The target is a DnaJ domain-containing protein from Bacillota. Its site spans strands, a helix and nearby loops, where aromatic side chains lie among lysines and arginines.

Target sequence: MTRYFDTCATLDELKKSYRTLCKELHPDANPDRDTTALFQDLAAQYEKAFERLRYIRTRADGTTYTRDTTETAQDFPRAVSAIISLAGIDIEICGSFIWVSGDTYTHRATLKALQYRYCAKKRMWYYDTDPVNRARHKKTGGATPMEKIRERYGSVSVTPAGPARLTAR

Starting minibinder: MKKLENLTQEEFDEFIEYLYDELFDLGDKNGKPISKKEFEQIESAIAQIAVERGDPNYTEEFVKSLPEYDESALEKAEKIFEKILNQ

Every structure and every effect on binding here was computed, not measured. The binder has 87 residues, so residues numbered above 100 are the target's; all others named here are the binder's.

The first variant was E14->D + A47->M + S65->Q, in helices 1, 2 and 3 respectively. None of the old residues had a steady target contact. For this variant, the predicted strength of binding shrank. D14 packed against target G142, A143 and T144 and hydrogen-bonded to the latter two, but the binder shifted, losing F24's contact with Y105 and E43's hydrogen bond to Y118. Those losses may have outweighed the gains.

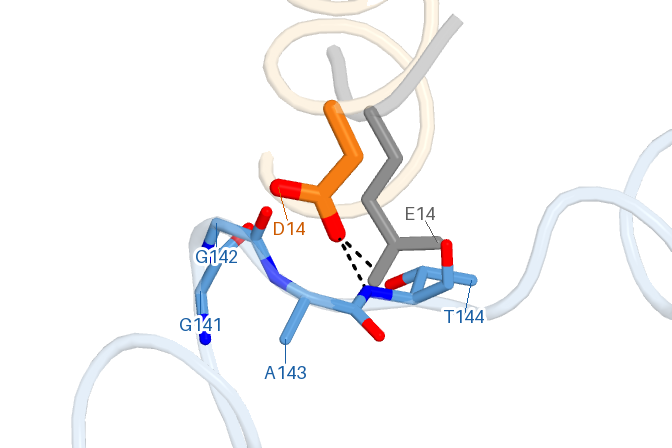
E14->D beside target G141 to T144, with the old side chain gray, the new one orange and target residues blue. Here and below, any dashes link polar atoms that lie close in one sampled model; the text goes by what most predictions agree on, which may be fewer bonds.

Y20->M + E43->Q + F62->S also altered the starting design. Y20 had rested on target Y118 and A120, E43 had bonded to Y118 and R123, and F62 had leaned on K121. The predicted effect was about neutral. M20 kept both partners, Q43 kept the Y118 hydrogen bond without the R123 salt bridge, and S62 lost contact. New interactions, including a D13 salt bridge to K121, may have compensated. The mutations were not kept.

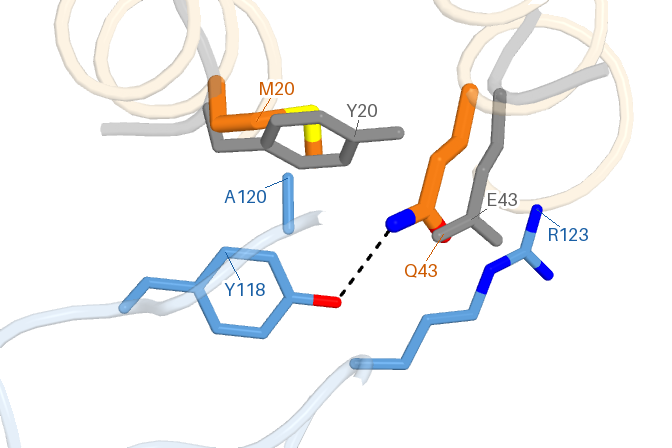
E43->Q and Y20->M with target Y118, A120 and R123.

In D13->E + E17->K + Y58->R, helix 1's E17 had formed a salt bridge with target R117, loop residue Y58 had grazed A120 and K121, and D13 had no steady partner. Following these mutations, the target was predicted to be bound far worse than by the starting design. No reliable pose emerged, though repulsion between K17 and R117 was a plausible cause.

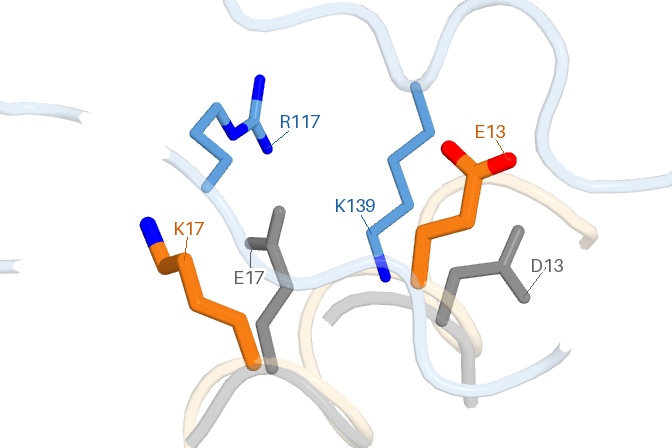
E17->K and D13->E with target R117 and K139.

D25->Q + F39->W + P67->Y replaced a salt-bridge partner of target K112, a helix 2 ring lying against Y105, and a loop residue brushing R123. The binder showed a large loss in predicted affinity and could not be placed confidently. Lost charge pairing or tryptophan's bulk may have contributed.

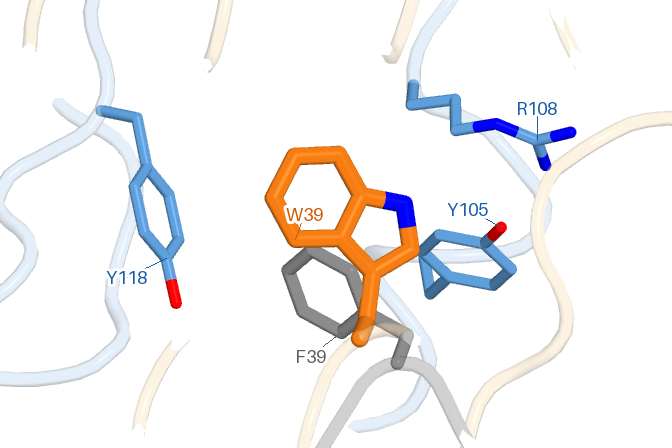
F39->W with target Y105, R108 and Y118.

E43->R + Y58->K + F62->R changed the acid paired with target R123 and two aromatics near K121. Computed affinity went down sharply, leaving the pose uncertain. Three added positive charges probably suited this basic patch poorly.

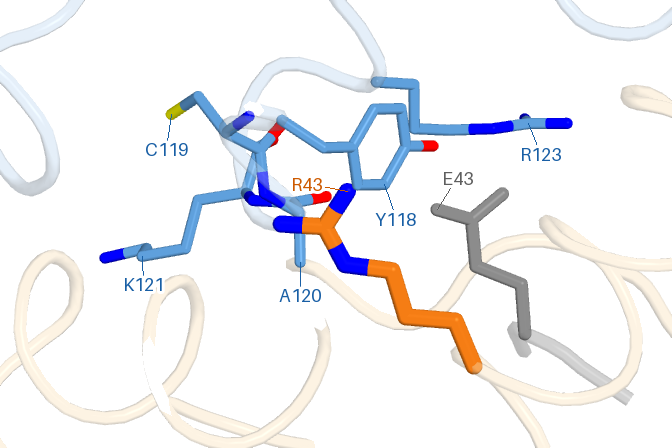
E43->R with target Y118, A120, K121 and R123.

Next came F24->M + I34->F + S35->T. F24, in helix 1, had nestled among target Y105, R108, Y118 and W125. In the following loop, I34's backbone had hydrogen-bonded to Y105, which S35 grazed. Predicted binding grew stronger, making this the best design so far. M24 kept those partners and reached K112, the loop's contacts persisted, and D13 gained a salt bridge to K121. Flexible methionine may have let the binder settle better, although no variant isolated it.

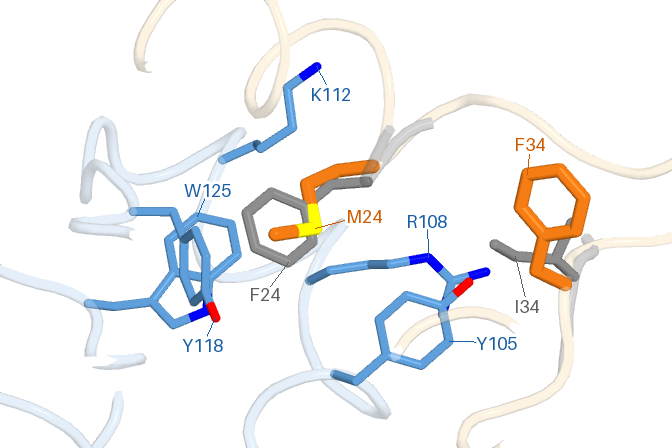
F24->M and I34->F with target Y105, R108, K112, Y118 and W125.

Onto that design went I16->L + Y18->E + F62->T. In helix 1, I16 had brushed target A120 and Y18 had rested on M146, while F62 now only skimmed A120, K121 and R123. The prediction was favorable, and these mutations were carried forward too. L16 grazed K121 and E18 had no steady partner, but T62 packed against K121 and R123 and hydrogen-bonded to K121's backbone. D55 and S65 also gained bonds there, suggesting that small, polar threonine let helix 3 fit more closely.

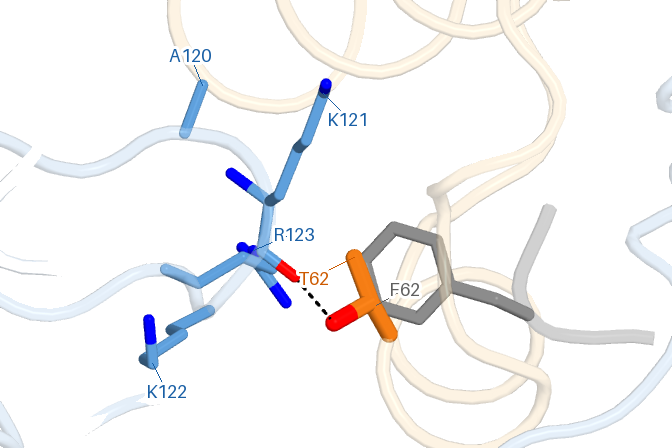
F62->T with target A120, K121, K122 and R123.

In Y20->M + Y58->P + S65->Q, Y20 had lain against target Y118 and A120, Y58 had touched K121, and S65 had hydrogen-bonded to R123. The target was predicted to be bound worse than by the best design so far. M20 and P58 kept their partners, but Q65 lost R123, and M24 slipped off Y105 and Y118. These losses probably mattered more than M20, which had been tolerated earlier.

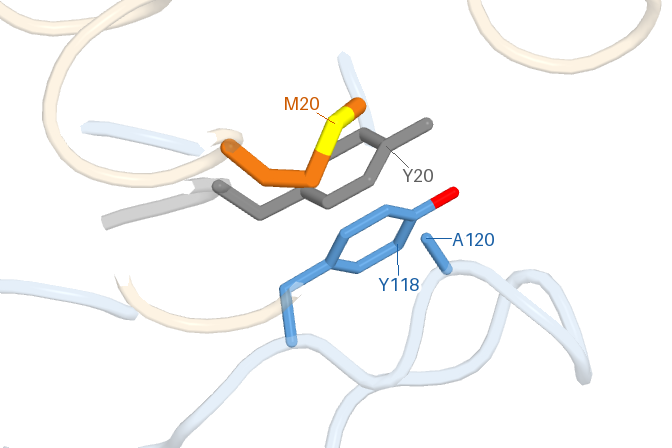
Y20->M with target Y118 and A120.

Of the residues changed in E43->L + S44->P + P67->D, only E43 had steady partners, target Y118 and R123. Modelled affinity showed a large loss, with no dependable pose. Leucine cannot make glutamate's polar bonds, and proline may have distorted helix 2.

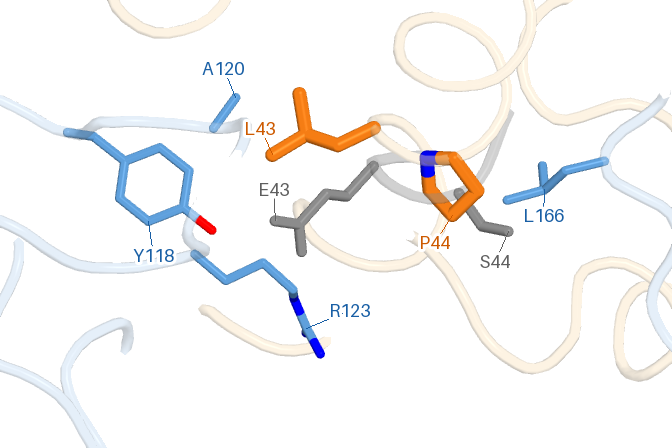
E43->L and S44->P with target Y118, A120, R123 and L166.

E14->T + F39->N + V51->L altered a glancing contact with target H137 and helix 2's packing against Y105 and A168. Predicted affinity went far down, and the binder's placement was unresolved. Small, polar asparagine was perhaps a poor substitute for a ring against Y105.

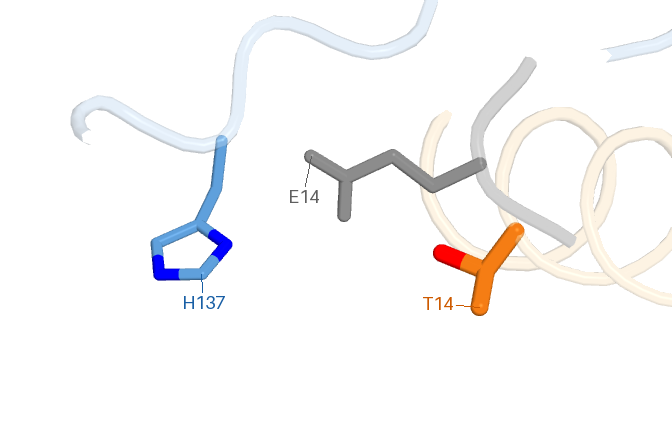
E14->T beside target H137.

In F39->V + N57->W + S65->Q, the old residues had engaged target Y105, K121 and R123 respectively. The computed strength of binding shrank greatly. Without a trustworthy pose the cause remained open, but valine may have fallen short of Y105, or tryptophan crowded the loop.

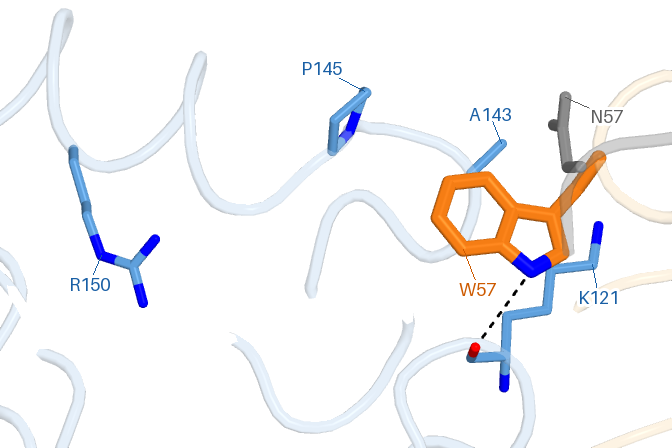
N57->W with target K121, A143, P145 and R150.

Y20->V + P33->E + T35->M changed the ring on target Y118 and A120, plus loop residues brushing R108 and Y105. The prediction was strongly unfavorable and gave no clear pose. Valine has less reach than tyrosine or methionine and fits helices poorly, which might explain the drop.

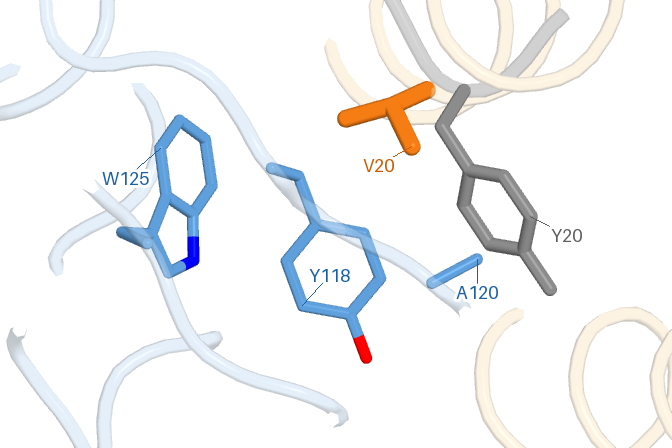
Y20->V with target Y118, A120 and W125.

Before L16->E + F39->M + E68->K, L16 had grazed target K121, F39 had rested on Y105, and loop residue E68 had no steady partner. The target was predicted to be bound far worse, with no settled pose. Position 39 may need phenylalanine's particular shape, though either charge change could also have been responsible.

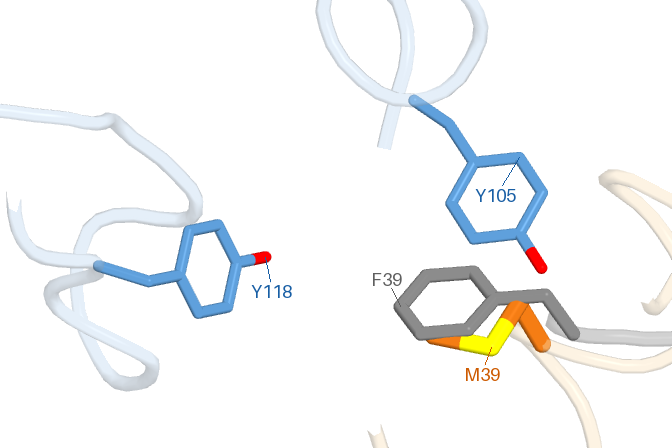
F39->M with target Y105 and Y118.

In K36->W + Q48->W + L66->Y, helix 2's K36 had paired with target D103 and touched Y105, Q48 had hydrogen-bonded to L166's backbone, and loop residue L66 had leaned on R123. The binder showed a loss in expected affinity. W36 and Y66 kept their packing, but the D103 salt bridge vanished, W48 lost L166, and T62 came away from K121 and R123. Aromatic bulk apparently could not replace the polar bonds.

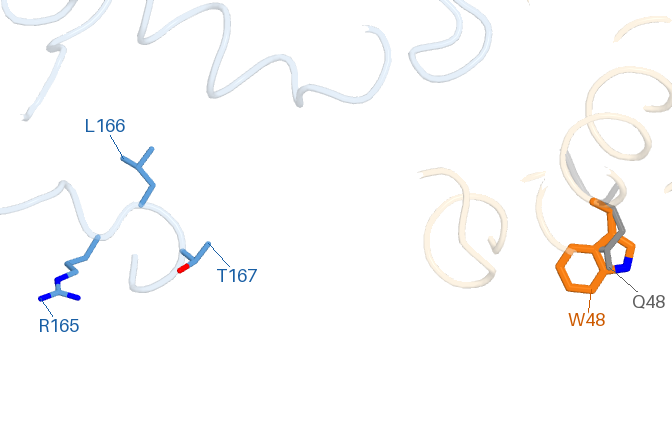
Q48->W with target R165, L166 and T167.

In D25->E + S44->N + E68->D, only D25 had held a steady partner, target K112. Predicted affinity went down steeply. E25 kept the salt bridge and N44 gained a hydrogen bond to R123, while E17 lost Y126 and D21 lost its backbone bond to K112. Helix 1 may have been displaced, but the contacts hardly explained so large a drop.

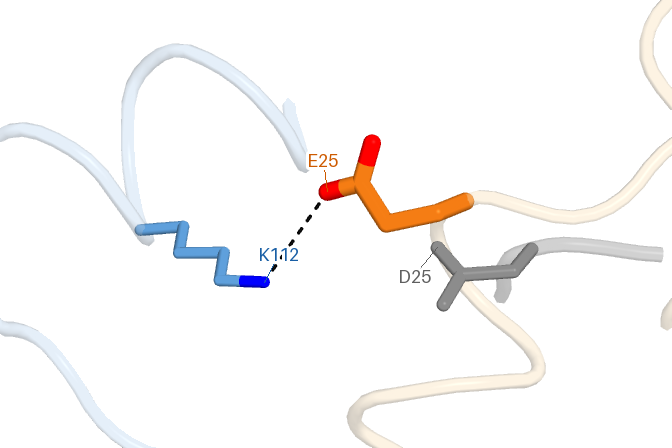
D25->E beside target K112.

The best design overall combined F24->M + I34->F + S35->T with I16->L + Y18->E + F62->T. It had a confidently modelled interface and was predicted to bind better than the start.

Final sequence: MKKLENLTQEEFDEFLEELYDELMDLGDKNGKPFTKKEFEQIESAIAQIAVERGDPNYTEETVKSLPEYDESALEKAEKIFEKILNQ

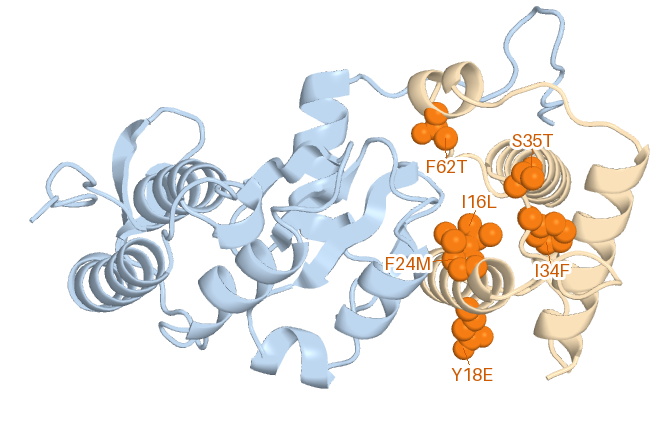
The final complex, with the target pale blue, the binder pale orange and the mutated side chains as orange spheres.

The predictions favored a hydrophobic center ringed by polar, mostly acidic residues, though mutations always came in threes, so single-position preferences remain inferences. At the center, binder Y20, M24 and F39 covered target Y105, Y118, A120 and W125. Position 20 seemed to need a large side chain, position 24 suited methionine, and every variant replacing F39 fared far worse.

Around that center, the predictions favored acids at binder 21 and 25 for target K112, at 13 and 55 for K121, and at 40 and 43 for R123, although glutamine was tolerated at 43. Binder K36 paired with target D103, while E17, Q48 and the small hydroxyl-bearing T62 and S65 supplied hydrogen bonds. They disfavored new positive charges facing the basic site, proline within helix 2, and bulkier replacements for these polar contacts.